# Engineering a Nanobody Against a DUF3253 Domain-Containing Protein

The target was a DUF3253 domain-containing protein from an Anaerolineales bacterium.

Target sequence: MSSKKYTKKISDEEVRETILQMCSAAGTDSSVKPEDIAIEIYPEEWQSVLKRVRLFAKQLALTNEIEILRKGQPVDPNDFKGLIRLRVTEAFLNGDNERANLSIA

Starting nanobody, numbered sequentially along the chain: EVQLVESGGGLVQPGGSLRLSCAASGVDSSFSTMGWFRQAPGKGREFVATHSRLRSRARTNYADSVKGRFTISRDNAGNSVYLQMNSLRAEDTAVYYCLFRGFGTTDSGEYFRYWGQGTQVTVSS

Here is the predicted structure of the unmutated complex.
Amino acid sequence: MSSKKYTKKISDEEVRETILQMCSAAGTDSSVKPEDIAIEIYPEEWQSVLKRVRLFAKQLALTNEIEILRKGQPVDPNDFKGLIRLRVTEAFLNGDNERANLSIA
Amino acid sequence: EVQLVESGGGLVQPGGSLRLSCAASGVDSSFSTMGWFRQAPGKGREFVATHSRLRSRARTNYADSVKGRFTISRDNAGNSVYLQMNSLRAEDTAVYYCLFRGFGTTDSGEYFRYWGQGTQVTVSS
């Protein structure tokens, strides 16, 4: 009988918050690897969450909360591949609260 | 509407202690981060500490410059966050801003970020 692996259920909100938390802790002078975020979320099976981390990093970059870096340079969030790093933006840290945080009405 | 009320700032000598408080209203704390950032004159806003509630667990993070001296905590309801600042140094002088990231009190799934108005901490002999 093959064993069935049971995975921890990880919400979209947890992935987004972990990206923002780790990038905020690193600051605008540093960057964070998506793999390290995935390891923080689910160390036992971090590869299983890596695609979700990259997906939500794209979403956060399109809303200018973070930027996606390749070889230290910002890249188009709609067109990136390979090894990347994530960095919080100045706009996020200095953000206009209600305009940046309110949902689309 | 989300509102953040900060308190606890003041003037203190090097080596002294202060405790900052921030109370949030109009929040859903199930998936949310509260914390503190600071801004010294002529500098950008920098990360100090955060407390994140992630479903059934909590996670804290600290800037390297404050590790071992500052402790962040959050009440059981998750609507208030505190920063115990010990062994204060002159370079800790800044306006300290409370942060809230998360959802409001609606079920709409809105994701938002609010900053408080700040409380001044001055470390001077």

All structures and binding outcomes here were computed predictions rather than laboratory measurements.

## Candidate 1: R57K

The nanobody's CDR2 residue R57 formed a salt bridge with target E14 and lay near the like-charged target K8. Relative to the baseline, here the starting design, R57K weakened the predicted association. The complex could not be modelled reliably, but lysine kept the charge, so arginine's reach or hydrogen-bonding geometry may have mattered.

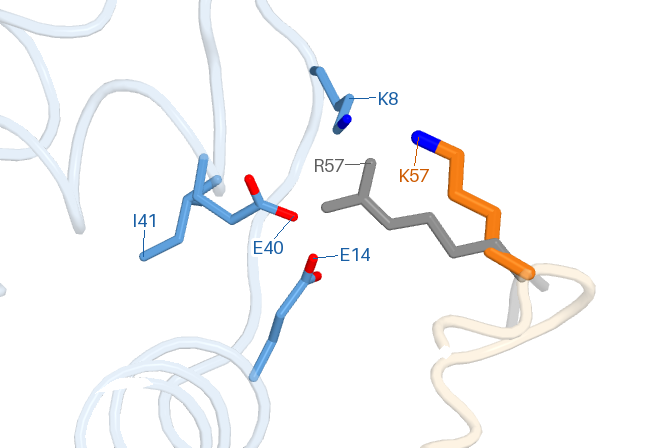
R57K overlaid on the baseline pose near target K8 and E14, with the old side chain gray, the new one orange and target residues blue. Throughout, dashed lines are the polar contacts of just the one model drawn; the text follows the consensus of the predictions, so the two can differ.

## Candidate 2: F103L

In CDR3, F103 rested against target E13. Once F103L was made, the predicted interaction was undermined. Leucine's contacts were uncertain, though it may have covered the glutamate's aliphatic stem less well than a broad ring.

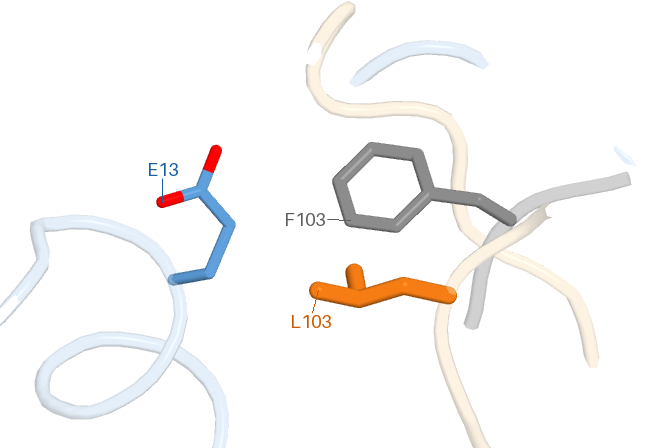
F103L beside target E13.

## Candidate 3: R113L

CDR3 residue R113 lay against target F92 and hydrogen-bonded to its backbone. In predicted binding, the R113L variant was impaired. No dependable pose emerged, but leucine's side chain could not have kept that hydrogen bond and perhaps offered nothing in exchange.

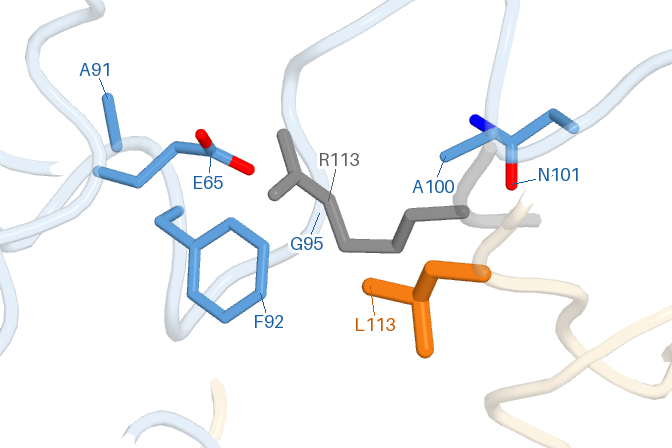
R113L near target E65, F92 and G95.

## Candidate 4: L54Y, R101Y, Y114Q

In CDR2, L54 touched target E14 and E17. In CDR3, R101 paired with target E17 and contacted target L20 and F92, while Y114 met target N97. Together, the swaps weakened the modelled association relative to the baseline. The pose was unresolved, and losing the R101 salt bridge was only one possible cause.

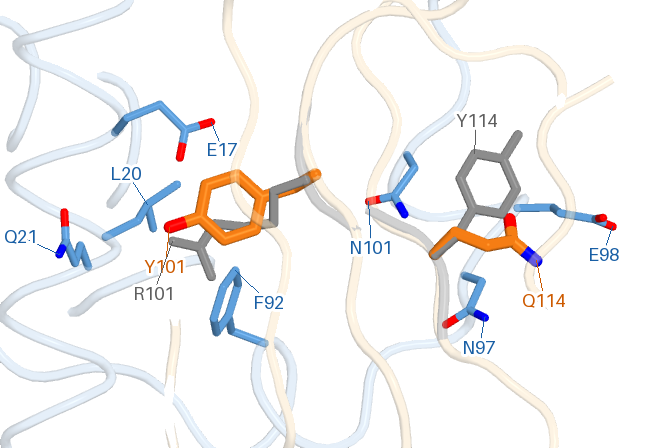
R101Y and Y114Q overlaid on the baseline pose near target E17, L20, F92 and N97.

## Candidate 5: S52N, L54N, R57K

Within CDR2, S52 hydrogen-bonded to target Q21, L54 touched target E14 and E17, and R57 paired with target E14. With these swaps made, the computed interaction was undermined. The new contacts were unclear, and since R57K had been unfavorable alone, neither asparagine could be judged.

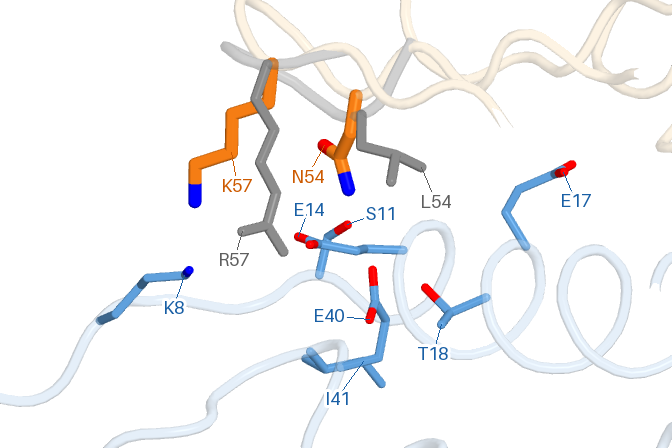
L54N and R57K overlaid on the baseline pose near target K8, E14 and E17.

## Candidate 6: F103I, F112D, R113G

In CDR3, F103 touched target E13, F112 had no steady partner, and R113 engaged target F92. Predicted binding was impaired in this variant. Its placement was uncertain; removing aromatic rings and adding a flexible glycine may have loosened the loop.

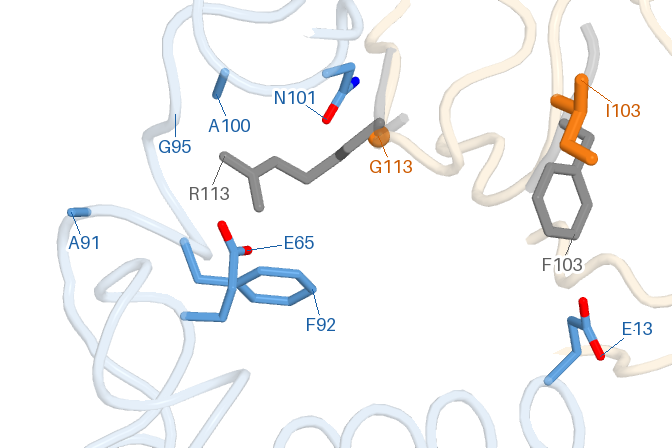
R113G and F103I overlaid on the baseline pose near target E13 and F92.

## Candidate 7: G109S, E110F, F112Y

None of the CDR3 residues G109, E110 and F112 contacted the target consistently. Relative to the baseline, the swaps strengthened the predicted association, and all three were carried forward.

S109 formed a backbone-to-backbone hydrogen bond with target L102, F110 lay against target R99 and N101, and Y112 also met target R99. Aromatic rings suit arginine's flat, charged end, so the loop plausibly gained a hold on the target's C-terminal stretch. No single swap could be credited.

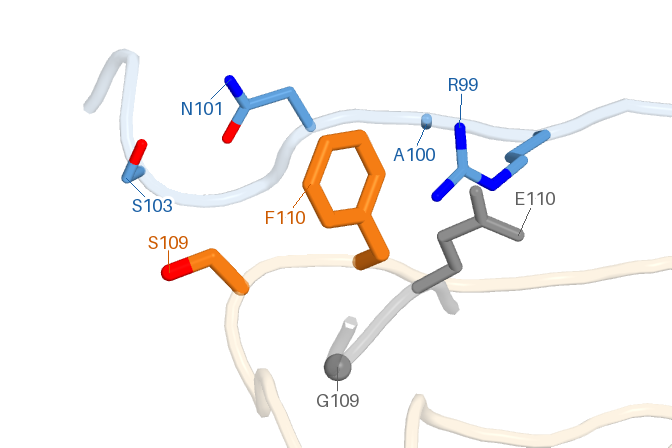
E110F and G109S near target R99, A100, N101 and S103.

## Candidate 8: D28T, S109E, R113K

D28 in CDR1 had no steady contact, and S109 bonded to the backbone of target L102. R113 now formed salt bridges with target E65 and E98, touched target F92, and hydrogen-bonded to the backbones of target D96 and E98. Once the swaps were made, the predicted interaction was undermined. Without a reliable pose, the cause remained open.

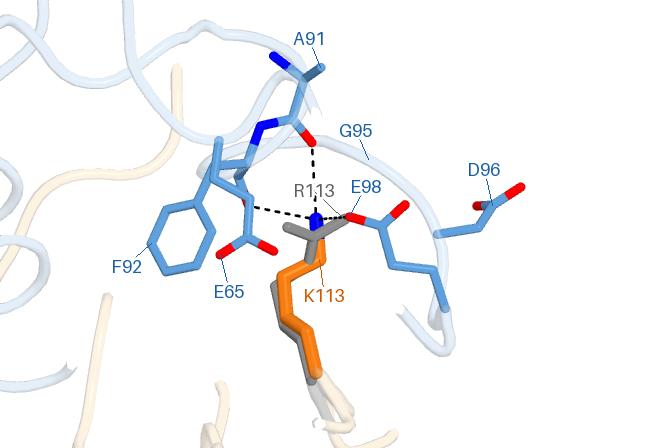
R113K near target E65, F92, D96 and E98.

## Candidate 9: L54I, A58G, G104Q

L54 touched target E14, whereas A58 in CDR2 and G104 in CDR3 lacked stable partners. In computed binding, this variant was severely impaired. It could not be placed with confidence, although adding one glycine and removing another might have reshaped both loops.

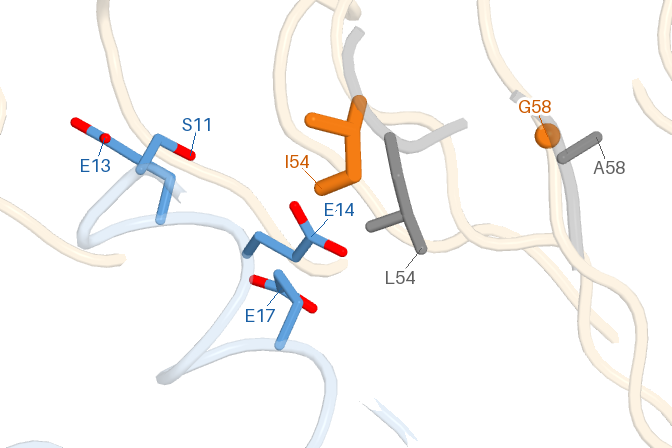
L54I and A58G near target E13, E14 and E17.

## Candidate 10: L54I

Here L54, resting on target E14, was swapped alone. L54I weakened the predicted association relative to the baseline. Its contacts were uncertain, but branching nearer the backbone may have fitted poorly. The larger loss in candidate 9 suggested that A58G, G104Q or both had added harm.

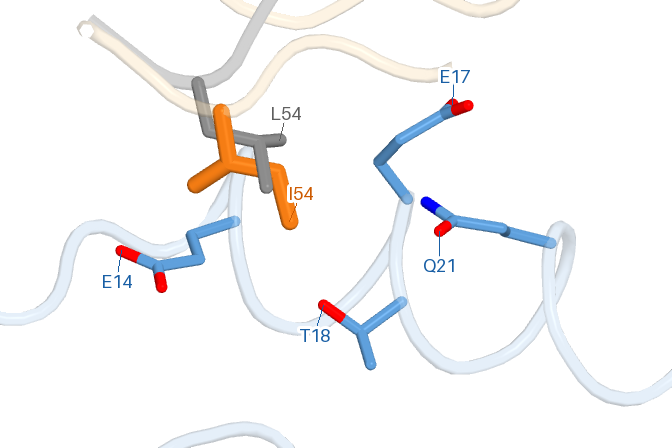
L54I near target E14, E17, T18 and Q21.

## Candidate 11: F110Y, Y111W, Y114A

In CDR3, F110 touched target R99 and N101, Y111 touched target L102 and shared a backbone hydrogen bond with target A100, and Y114 met target N97. After these swaps, the modelled interaction was greatly undermined. No trustworthy pose remained; enlarging two rings while deleting another may have spoiled the loop's fit.

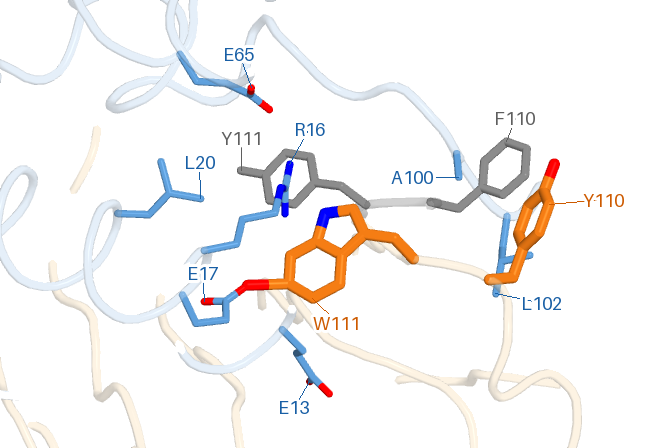
Y111W and F110Y near target R16, E65, A100 and L102.

## Candidate 12: R113E

This swap reversed the charge of R113, which paired with target E65 and E98 and also engaged target F92 and D96. In predicted binding, the R113E variant was greatly improved, and it became the baseline.

E113 only grazed target F92 and G95, so its own contacts did not explain the gain. The pose shifted: framework R45 reached target N94, while L54 and the R55 backbone engaged target E13. Nanobody F31 lost its packing against target S11 and E13, and R59 lost its hydrogen bond to target T18. Placing a negative charge near acidic target residues may have tipped the nanobody into a better overall arrangement, an effect not expected of the neutral leucine tried earlier.

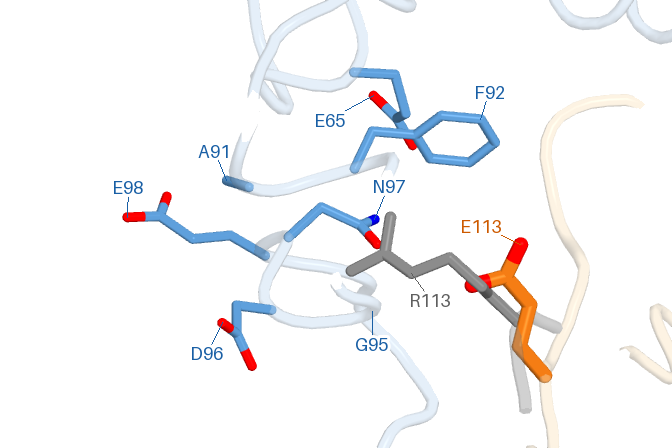
R113E near target E65, F92, G95 and E98.

## Candidate 13: F31I, S109M, Y111H

F31 in CDR1 now only brushed target E13, and the S109 backbone hydrogen-bonded to target R99. Y111 nestled among target R16, E65 and R99, hydrogen-bonding to the glutamate. Relative to the baseline, the swaps sharply weakened the predicted association. The geometry was unresolved, but histidine might have filled the tyrosine's site poorly, among other possible causes.

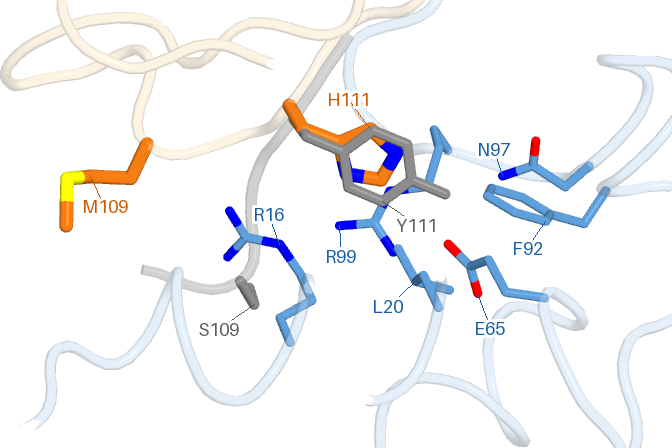
Y111H and S109M overlaid on the baseline pose near target R16, E65 and R99.

## Candidate 14: R55G, S109G, Y111F

R55 in CDR2 held target E13 through packing, a salt bridge and a backbone hydrogen bond. S109 bonded to target R99, and Y111 to target E65. Once the swaps were made, the computed interaction was severely undermined. No clear pose emerged; the missing charge, the missing tyrosine hydroxyl and floppier loops could each have contributed.

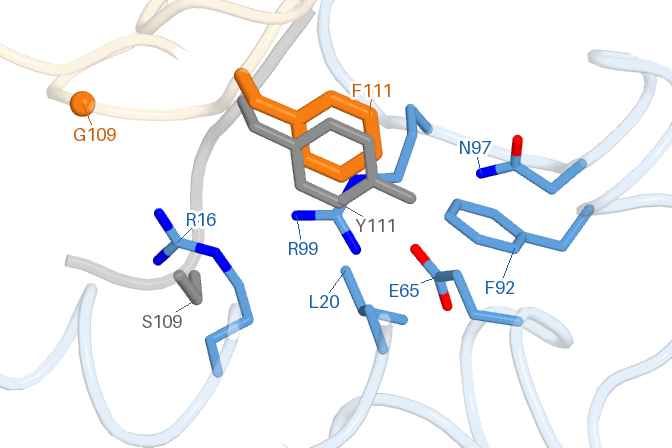
Y111F and S109G overlaid on the baseline pose near target R16, E65 and R99.

## Candidate 15: L54I

In the shifted pose, L54 lay across target E13, E14 and E17. Predicted binding was impaired in the L54I variant. I54 still touched target E14 and E17, but both it and R55 lost target E13. Nanobody R59 gained a salt bridge with target E14 and a hydrogen bond to the target E40 backbone, apparently too little to compensate. Leucine's shape probably helped seat CDR2 against the helix.

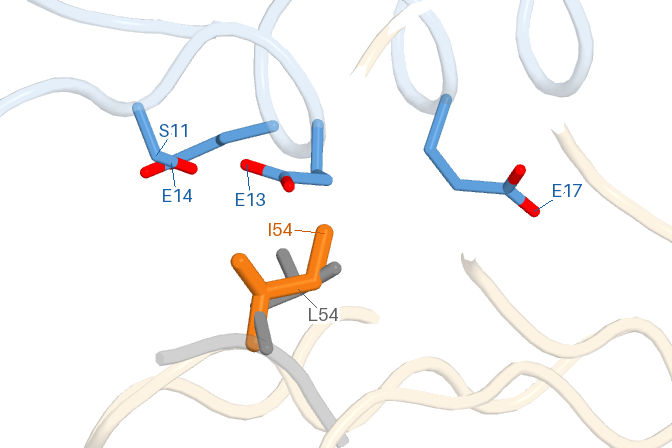
L54I near target S11, E13, E14 and E17.

## Candidate 16: Y111L

Y111 sat against target R16 and R99 and hydrogen-bonded to target E65. Compared with the baseline, Y111L greatly weakened the modelled association. Leucine's position was uncertain, but it offered neither a ring for the arginines nor a hydroxyl for the glutamate, suggesting that hydrophobic bulk alone was insufficient.

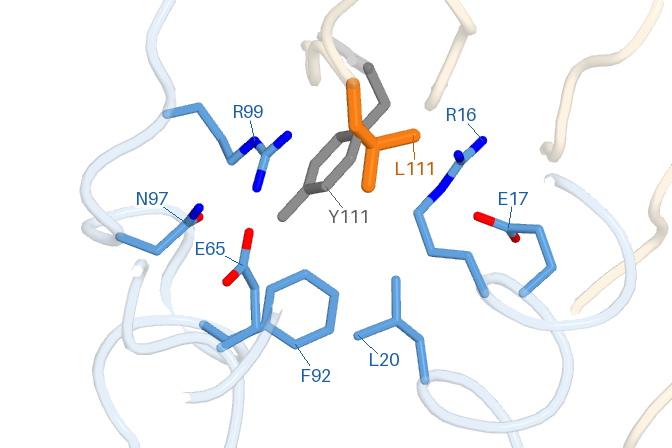
Y111L overlaid on the baseline pose near target R16, E65 and R99.

## Candidate 17: R57L, F103W, Y111L

R57 paired with target E14 and bonded to the target I41 backbone, F103 covered target E13 and E17, and Y111 met target R16, E65 and R99. With these swaps, the predicted interaction was heavily undermined. Contacts could not be assigned, and Y111L alone had produced a large loss, obscuring the other swaps' effects.

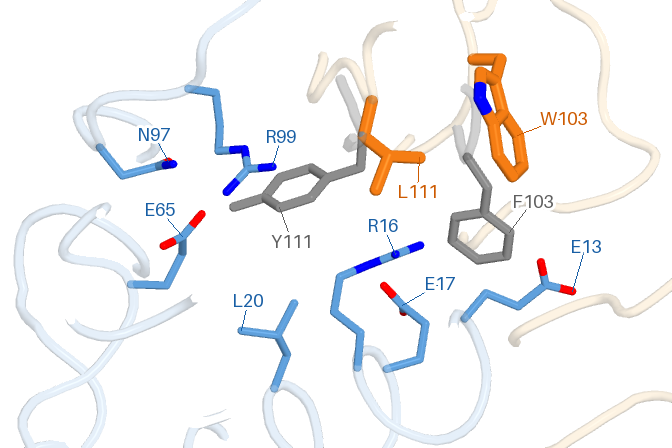
Y111L and F103W overlaid on the baseline pose near target E13, R16, E17 and E65.

## Candidate 18: R101Q

R101 in CDR3 lay against target E17 in a salt bridge. In computed binding, the R101Q variant was severely impaired. The complex had no convincing arrangement, probably because the shorter, neutral glutamine could not replace that ion pair.

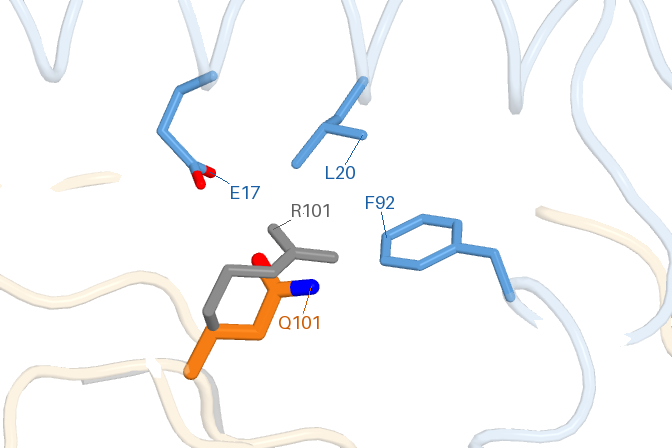
R101Q overlaid on the baseline pose near target E17, L20 and F92.

## Candidate 19: T50S, L54H, R55N

In CDR2, T50 grazed target Q21, L54 covered target E13, E14 and E17, and R55 paired with target E13. Relative to the baseline, the swaps greatly weakened the predicted association.

S50 still grazed target Q21, H54 kept only target E14 and E17, and N55 merely brushed target K9. Nanobody R59 gained bonds to target E14, E40 and I41, but S56 lost target E14 and W115 lost target G95. As in candidate 15, CDR2's release of target E13 was a plausible cause, though no swap was isolated.

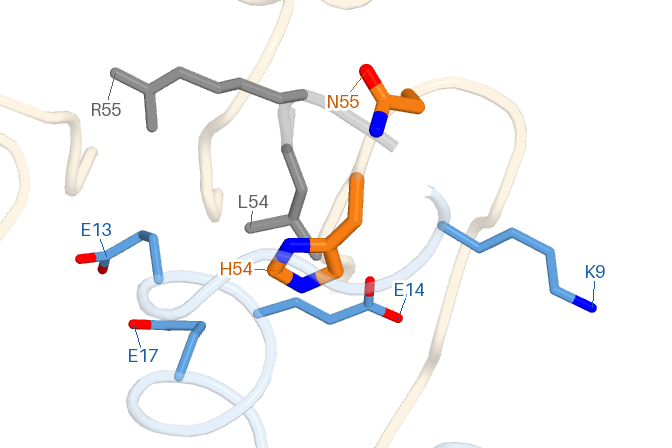
L54H and R55N near target K9, E13, E14 and E17.

## The final design

Candidate 12 was best overall, carrying G109S, E110F, F112Y and R113E. Its predicted binding was far better than the starting design's, and its interface was modelled with moderate confidence.

Final sequence: EVQLVESGGGLVQPGGSLRLSCAASGVDSSFSTMGWFRQAPGKGREFVATHSRLRSRARTNYADSVKGRFTISRDNAGNSVYLQMNSLRAEDTAVYYCLFRGFGTTDSSFYYEYWGQGTQVTVSS

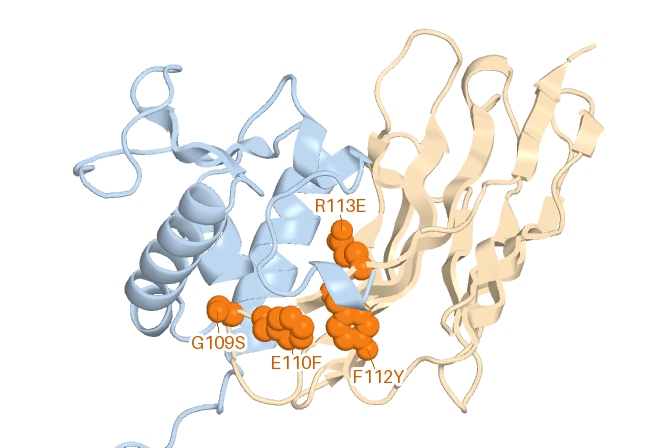
The final complex, with the target pale blue, the nanobody pale orange and side chains that differ from the start as orange spheres.

## What the target wanted from a binder

The predictions favored arginines facing the target's acidic helices: R101 at target E17, R55 at target E13 and R57 at target E14. Single swaps supported this at positions 101 and 57. Beside them, L54 and F103 supplied packing that similar hydrophobic residues did not match. Nanobody R59 at target E40 and the framework contacts around target A25 and L93 also featured, but were never varied.

In CDR3, the predictions favored tyrosine at 111, among target R16, E65 and R99, and the combination of S109, F110 and Y112 along the target's C-terminal stretch. With those present, glutamate was preferred to arginine at 113, apparently through the overall pose.

They argued against neutralizing R101, making Y111 aliphatic or loosening CDR2 from target E13, and against treating conservative swaps such as R57K, L54I and F103L as harmless.